# Shaping a nanobody against flagellar FliJ

Target, the flagellar FliJ protein from Rhodanobacteraceae: MSTNQFPLEPLRHVRDIRLRALESALQRCRARHDEAERQRAAAQAQLEQAQADRQSFATSSWRDLFDDGVPTALAMARYERHLALLDHGIGASRLVLAERERECAEAAAELEAAAAAWRQARRKLDAVGELKQGWLREARNRIEWREEQSLEELLLHQAPAR

Starting nanobody (VHH): EVQLVESGGGLVQPGGSLTLSCAASGFTVGDHFMAWYRQAPGKKRELVAFISSSGPPNYMDSVKGRFTISRDNAKNSVYLQMNSLRAEDTAVYYCAALFSRTQEWSWGQGTLVTVSS

This is the structural model for those sequences.
């Protein structure tokens, strides 16, 4: 741990705490975005299934509504009614997908904002960190210079009068 | 008044082709369930193919792949293209429209198709 002698150590600590908080916020935003994407993909799959169900009924599954021979007016009405119900279901699935897409876009925007805040906090911490490294180098140089001066004084007083 | 008039029937050899036409008046074919039926001698009238107002063409298994039903809304007409005809396709062919309000079929007079050597 750095000494309490670095004058900006309290600022470095504050920036470090801020960065850690932003890392946590960023991770939460990423998780929310990932969940929104999973929900969007599920809604897309549901829409595709609804479309496939309509196609299958319209071309082949209608036989379950008809007897062999002449379809009655009632059977025909049931066929057309069922197509309408399937079309309604497709419409409902499109609305759900649109909502999941909006939610995904909102989560992506929040994720980008959190990432930008993290990058700014990282730059600020790095800047103070560079100042601290410079300060530490200068402090070591002052200590070494004093040691050299003390040694020179010692050697001058011990020098023989030769 | 509602009328359905079939045409295009005749004598054809096995493996041959015919196109049946159904000209409609008094209603719009595009708004209705339209069908072709046939009745062979001594048998009950049976569905051949249909096309609904909002669905694709559909066919009974005995004709699937050989027959094509289509609709031309500009001519207010329905067609049945019959290919690879067989002796068992010999029948009187009827065009039919379903009227949902009355829950009744309206039928044409029929056109005879004979498939024979």
């Amino acid at each position: 741990m750095s000494t309490n002698q670095f004058p900006l150590e309290p600022l470095r600590h504050v920036r470090d705490i801020r960065l850690r908080a932003l890392e946590s916020a960023l991770q939460r935003c990423r998780a929310r975005h990932d969940e929104a994407e999973r929900q969007r993909a599920a809604a897309q799959a549901q829409l595709e299934q609804a479309q496939a169900d309509r196609q299958s009924f319209a071309t082949s599954s209608w036989r379950d509504l008809f007897d062999d021979g002449v379809p009655t007016a009632l059977a025909m009405a049931r066929y057309e009614r069922h197509l309408a119900l399937l079309d309604h279901g497709i419409g409902a699935s499109r609305l759900v997908l649109a909502e999941r897409e909006r939610e995904c876009a909102e989560a992506a925007a929040e994720l980008e904002a959190a990432a930008a805040a993290w990058r700014q906090a990282r730059r600020k911490l790095d800047a103070v960190g560079e100042l601290k490294q410079g300060w530490l180098r200068e402090a070591r140089n002052r200590i070494e210079w004093r040691e050299e001066q003390s040694l020179e004084e010692l050697l001058l007083h011990q020098a023989p009068a030769r | 008044e509602v009328q359905l008039v079939e045409s295009g029937g005749g004598l054809v050899q096995p493996g041959g082709s015919l196109t049946l036409s159904c000209a409609a008046s008094g209603f719009t074919v595009g708004d209705h369930f339209m069908a072709w039926y046939r009745q062979a001698p001594g048998k009950k009238r049976e569905l051949v193919a249909f096309i609904s107002s909002s669905g694709p063409p559909n066919y009974m298994d005995s004709v699937k792949g050989r027959f094509t039903i289509s609709r031309d809304n500009a001519k207010n007409s329905v067609y049945l293209q019959m290919n690879s005809l067989r002796a068992e396709d010999t029948a009187v062919y009827y065009c039919a429209a379903l009227f949902s309000r009355t829950q009744e079929w309206s039928w044409g007079q029929g056109t005879l198709v004979t498939v024979s050597s």

The site is a mostly helical stretch of FliJ, where hydrophobic W62, F66, A73, M76 and Y79 lie among charged R54, R63 and E80. The binder meets it with its three CDR loops and nearby framework. Numbering is sequential along each chain and follows no antibody scheme.

All structures and binding changes here are computed, not measured. Each variant is compared with the working design, the best so far, which is initially the starting nanobody.

## CDR2 and its surroundings

What does P56T do in CDR2?

Prediction: It is predicted to weaken binding. Binder P56 rests against target A58 and T59, and the threonine variant has no reliably modelled pose. Proline restricts the backbone, so it may help hold the loop in shape.

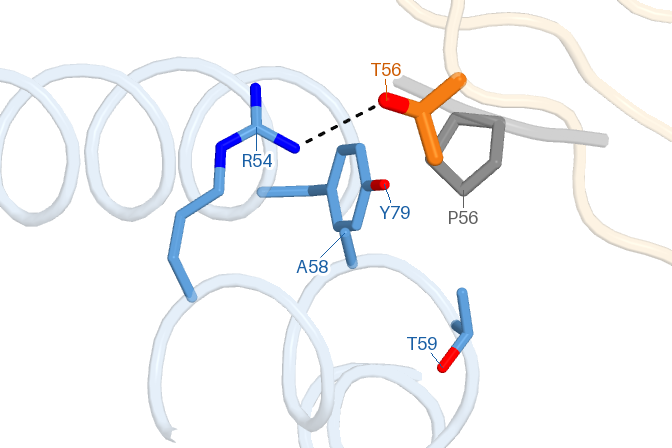
P56T beside target R54, A58, T59 and Y79, with the old side chain gray, the new one orange and target residues blue. Dashes in these pictures mark polar contacts in a single prediction; the description keeps to bonds found in a majority of the models.

How does S53K, also in CDR2, fare?

Prediction: It scores about level with the working design and is not kept. Lysine retains the backbone hydrogen bond to target E80 but loses serine's side-chain bond, and no salt bridge appears. Other shifts may compensate: binder S52, for instance, leaves target Y79 and bonds to E80.

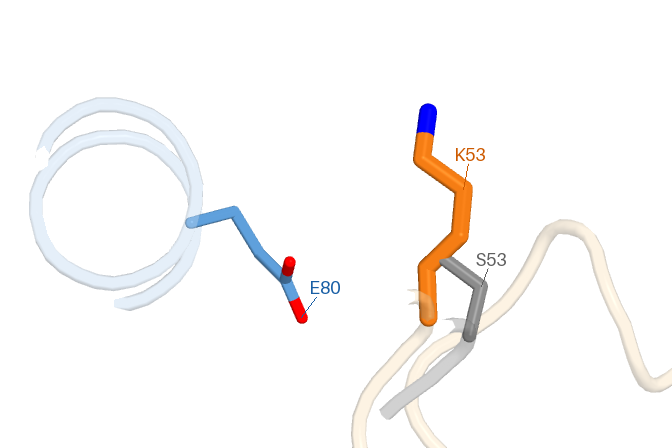
S53K next to target E80.

What comes of F33V+S54Q+N58F, across CDR1 and CDR2?

Prediction: This variant is expected to be a weaker binder. Beforehand, binder F33 touches target M76, S54's backbone bonds to target R54, and N58 hydrogen-bonds to target A58, W62 and Y79. Phenylalanine cannot make asparagine's bonds, but the new pose is uncertain and no single edit can be blamed.

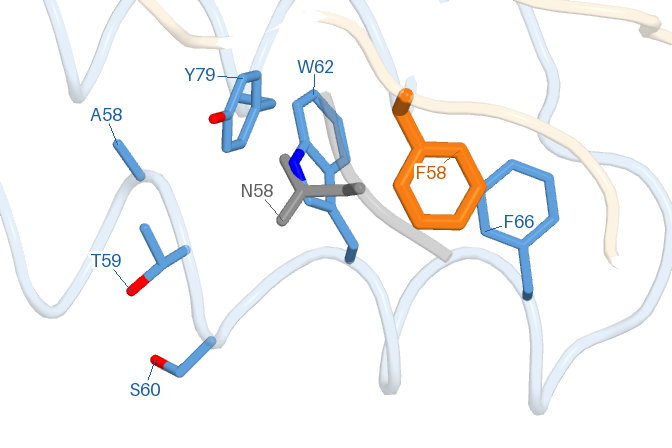
N58F among target A58, T59, W62, F66 and Y79.

How does CDR2 respond to S52H?

Prediction: The variant scores below the working design. The binder's small S52 sits against target Y79. With histidine, the complex cannot be placed with confidence, perhaps because the ring needs more room than this spot offers.

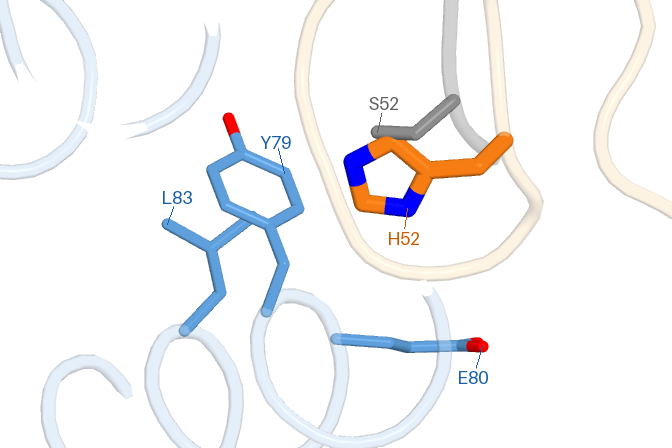
S52H near target Y79, E80 and L83.

What about S52I, a hydrophobic edit at the same position?

Prediction: It too is predicted to weaken binding. Isoleucine could in principle suit target Y79, which serine touches, yet no dependable pose emerges. As histidine and isoleucine differ in chemistry, their bulk is the likelier problem.

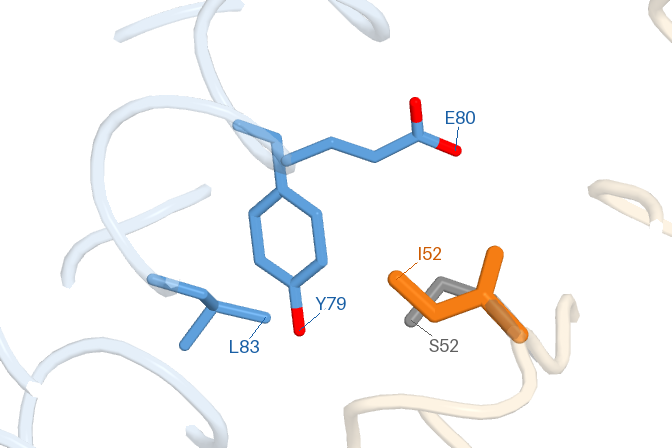
S52I near target Y79, E80 and L83.

## CDR3 alongside CDR2

What happens with S52A+S54A+Q103I?

Prediction: The variant is expected to be a stronger binder and becomes the working design. In CDR2, A52 still meets target Y79 and A54 keeps the backbone bond to target R54, so neither contact needs a hydroxyl. In CDR3, I103 touches target L74 as well as glutamine's partner, A73. Binder M60 also gains contact with target W62. Added hydrophobic packing may explain the gain, though the credit cannot be divided.

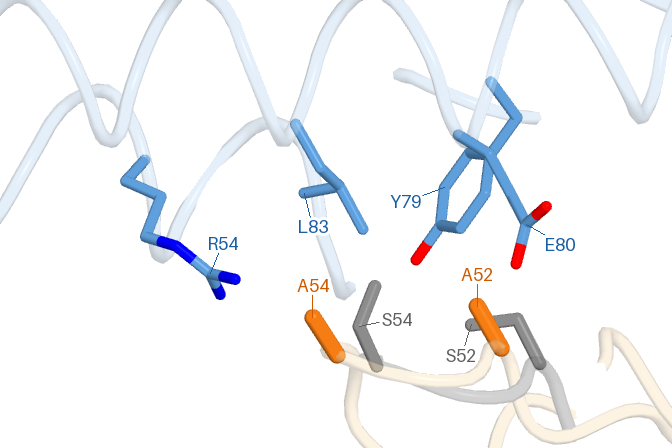
S52A+S54A with target R54, Y79, E80 and L83.

How does W105L in CDR3 compare?

Prediction: It scores above the working design and is carried forward. Tryptophan lies on target A73 and M76. Leucine keeps both and adds T72, although binder I103 loses target L74. The smaller side chain may fit this part of the helix more closely.

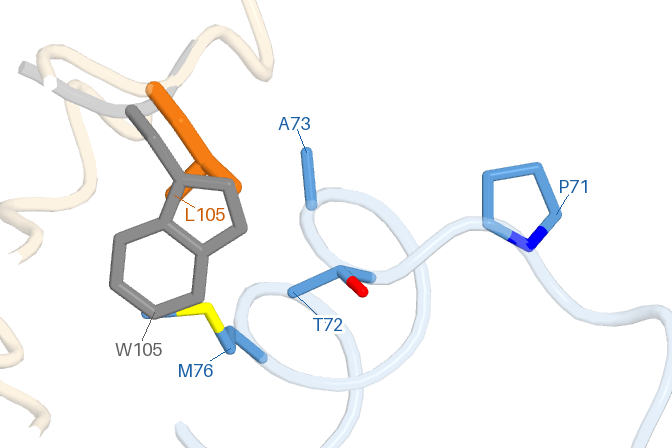
W105L against target P71, T72, A73 and M76.

## The patch around target W62

What is the effect of F50Y in CDR2?

Prediction: It is predicted to weaken binding greatly. Binder F50 nestles among target W62, F66 and Y79, while the tyrosine variant has no trustworthy pose. The added hydroxyl may crowd this aromatic cluster or be buried without a partner.

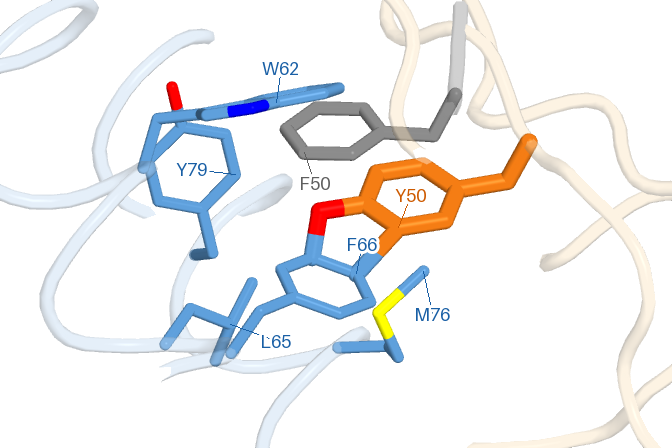
F50Y among target W62, F66, M76 and Y79.

Where does N58R, further along CDR2, rank?

Prediction: It scores far below the working design. Arginine still touches target W62 but gives up asparagine's hydrogen bonds to W62, Y79 and the backbone of A58. Binder L47, A54 and P56 also lose contacts, suggesting that the long side chain disturbs the surrounding fit.

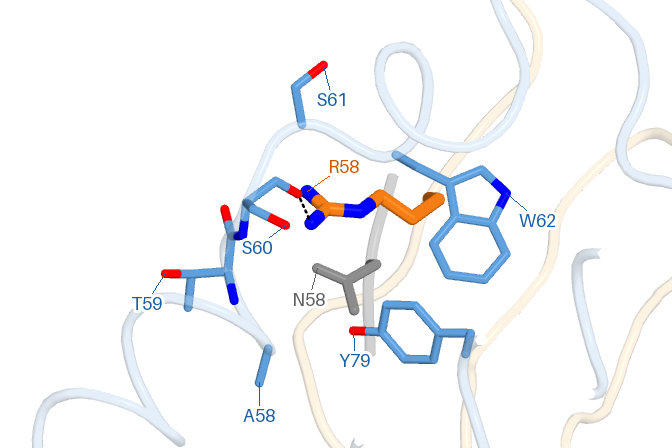
N58R beside target A58, T59, W62 and Y79.

What does P56V change?

Prediction: The variant is expected to be a weaker binder. Valine preserves proline's contact with target A58, but binder A54 loses its backbone bond to target R54. Together with the threonine result, this suggests that proline matters for loop shape.

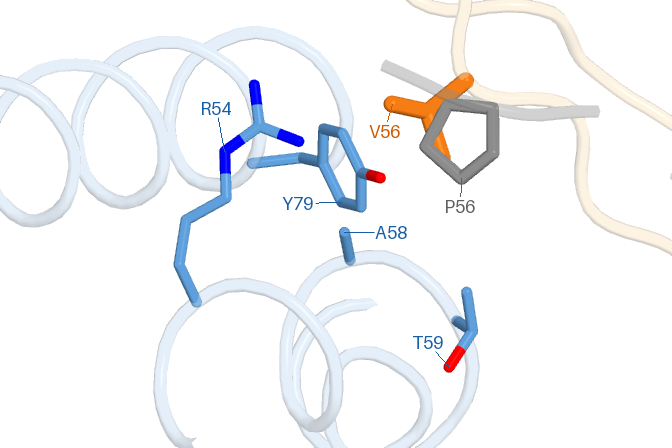
P56V near target R54, A58, T59 and Y79.

How does N58L, close to asparagine in size, perform?

Prediction: It is predicted to weaken binding sharply. Leucine's side chain cannot hydrogen-bond to target A58, W62 or Y79, and no convincing pose is found. Similar size appears insufficient without asparagine's polar amide.

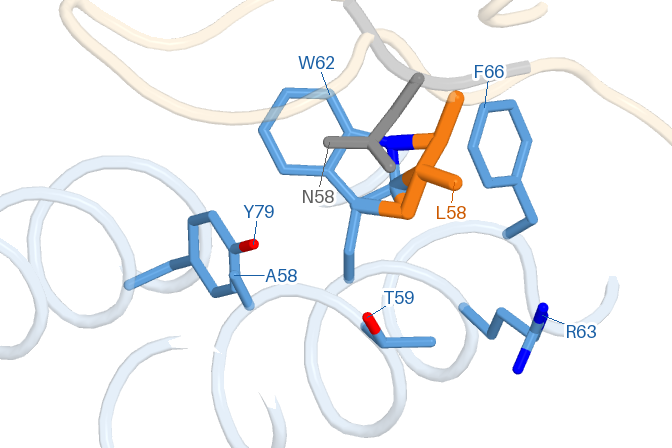
N58L among target A58, W62, F66 and Y79.

## The helix around target M76

What follows from F33L+A54L+L105D, spanning all three loops?

Prediction: This is expected to be a much weaker binder. In the working design, F33 touches target M76, Y79 and E80, A54 bonds to target R54, and L105 covers target T72, A73 and M76. The new contacts are uncertain. Aspartate's charge could be costly on that largely nonpolar patch, but this variant does not isolate it.

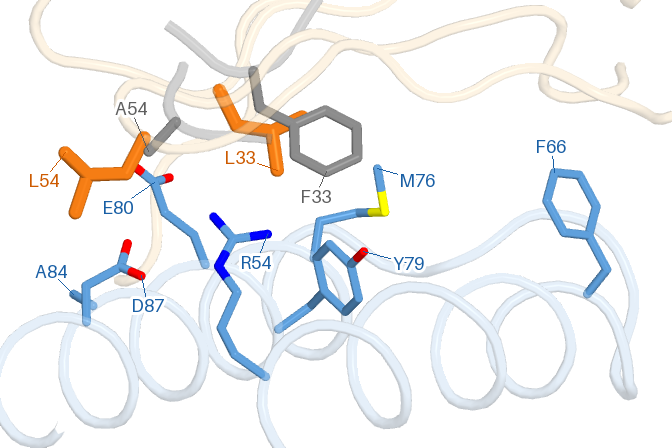
F33L+A54L with target R54, M76, Y79 and E80.

What does I103A do in CDR3?

Prediction: It scores below the working design. Isoleucine spans target A73 and A77, whereas alanine only grazes A73, and binder M60 loses target W62. These target alanines project very little, so the binder probably has to supply the reach.

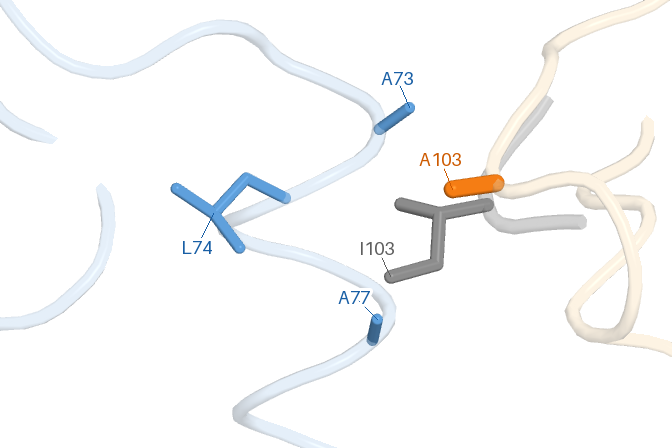
I103A facing target A73, L74 and A77.

How does L98Q, also in CDR3, fare?

Prediction: It is predicted to weaken binding. Glutamine keeps target M76 and A77 but loses A73, and binder I103 parts from target A77. A new backbone bond from binder F33 to target E80 apparently does not repay the lost nonpolar packing.

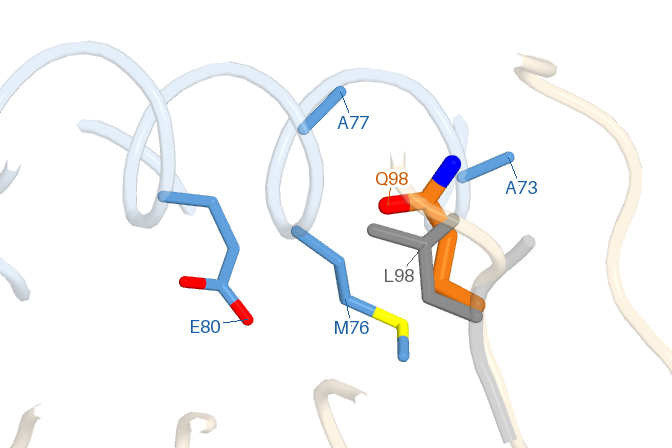
L98Q beside target A73, M76, A77 and E80.

What does F33L do alone in CDR1?

Prediction: It is predicted to strengthen binding and joins the working design. Leucine retains target M76 and E80 while releasing Y79. Binder A35 now meets target M76, Y37 hydrogen-bonds to target T72, and binder L47 also reaches that threonine. Removing the ring may let these neighbors settle closer. The earlier setback with F33L+A54L+L105D therefore probably reflects the other edits or their combination.

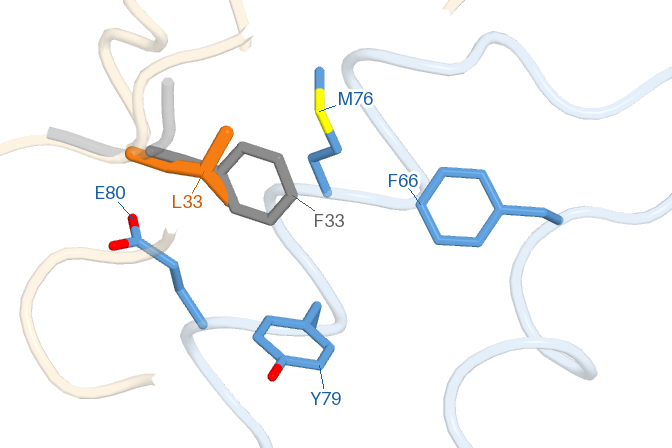
F33L near target F66, M76, Y79 and E80.

Where does L98V stand?

Prediction: It scores below the working design. Like glutamine, valine holds target M76 and A77 but misses A73. Binder I103 also loses target A73, and binder A52 loses target E80, despite gains by binder L33 and S100. Leucine's shape seems to matter along with its hydrophobicity.

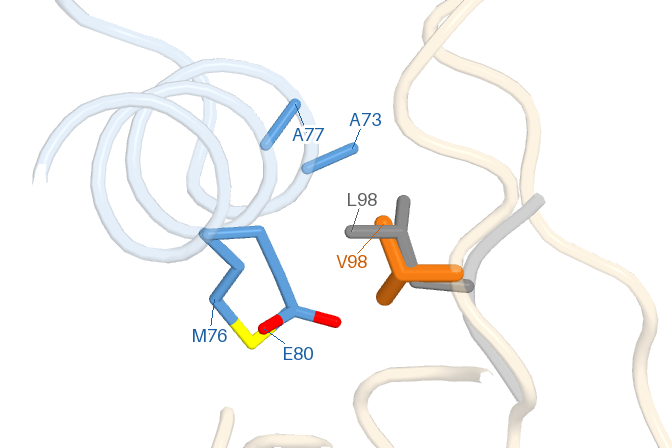
L98V beside target A73, M76, A77 and E80.

## The edge near target E80 and L83

What results from L33F+A52F+N58M?

Prediction: The variant is expected to be a far weaker binder. Its pose is unresolved, leaving in doubt L33's contacts with target M76 and E80 and A52's with target Y79 and E80. Methionine also lacks binder N58's hydrogen-bonding amide. Earlier variants make each edit suspect, but their shares are unknown.

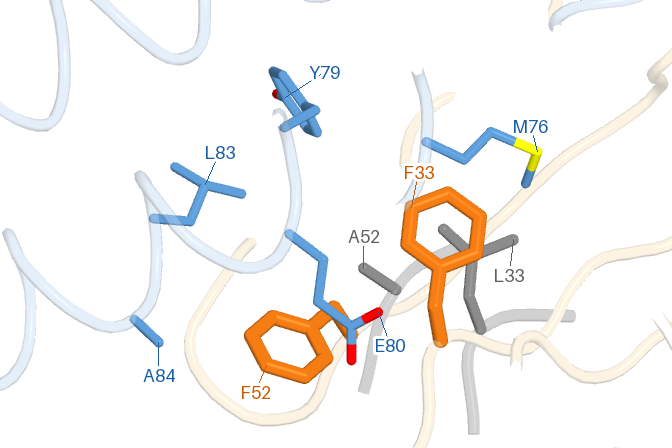
L33F+A52F with target M76, Y79, E80 and L83.

How does A54Y in CDR2 compare?

Prediction: It is predicted to weaken binding. Tyrosine keeps the backbone bond to target R54, bonds to the backbone of target E80 and touches target L83. However, binder A35, L47 and A52 lose target M76, T72 and E80, respectively. The ring may gain its local contacts by shifting the rest of the interface.

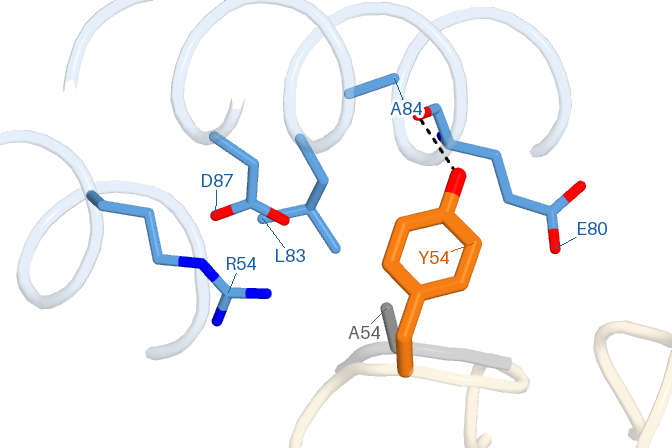
A54Y among target R54, E80, L83 and D87.

## The whole interface

The best design carries F33L+S52A+S54A+Q103I+W105L. It is expected to be a far stronger binder than the start, and its interface is predicted with moderate confidence.

Its sequence: EVQLVESGGGLVQPGGSLTLSCAASGFTVGDHLMAWYRQAPGKKRELVAFIASAGPPNYMDSVKGRFTISRDNAKNSVYLQMNSLRAEDTAVYYCAALFSRTIELSWGQGTLVTVSS

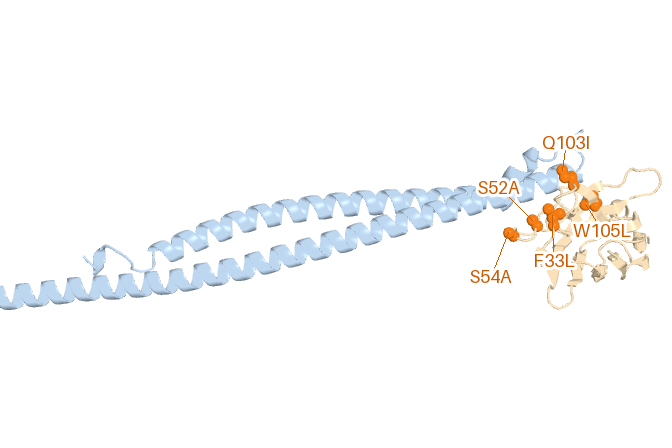
The final complex, with the target pale blue, the binder pale orange and side chains that differ from the start as orange spheres.

In the binder's CDR2, the predictions favor phenylalanine at 50 against target W62, F66 and Y79, and asparagine at 58 to hydrogen-bond with target A58, W62 and Y79. Single edits at these positions bring the largest predicted losses. Proline is preferred at 56 and small residues at 52 and 54, while 53 tolerates lysine.

Along the target helix from T72 to E80, the predictions favor medium-sized aliphatic side chains: leucine at binder positions 33, 98 and 105, and isoleucine at 103. They argue against the larger rings tried at 33 and 105, a shorter or polar residue at 98, and trimming 103 to alanine. In CDR2, they point to avoiding a hydroxyl at 50, bulk at 52 or 54, and the loss of proline at 56 or asparagine at 58.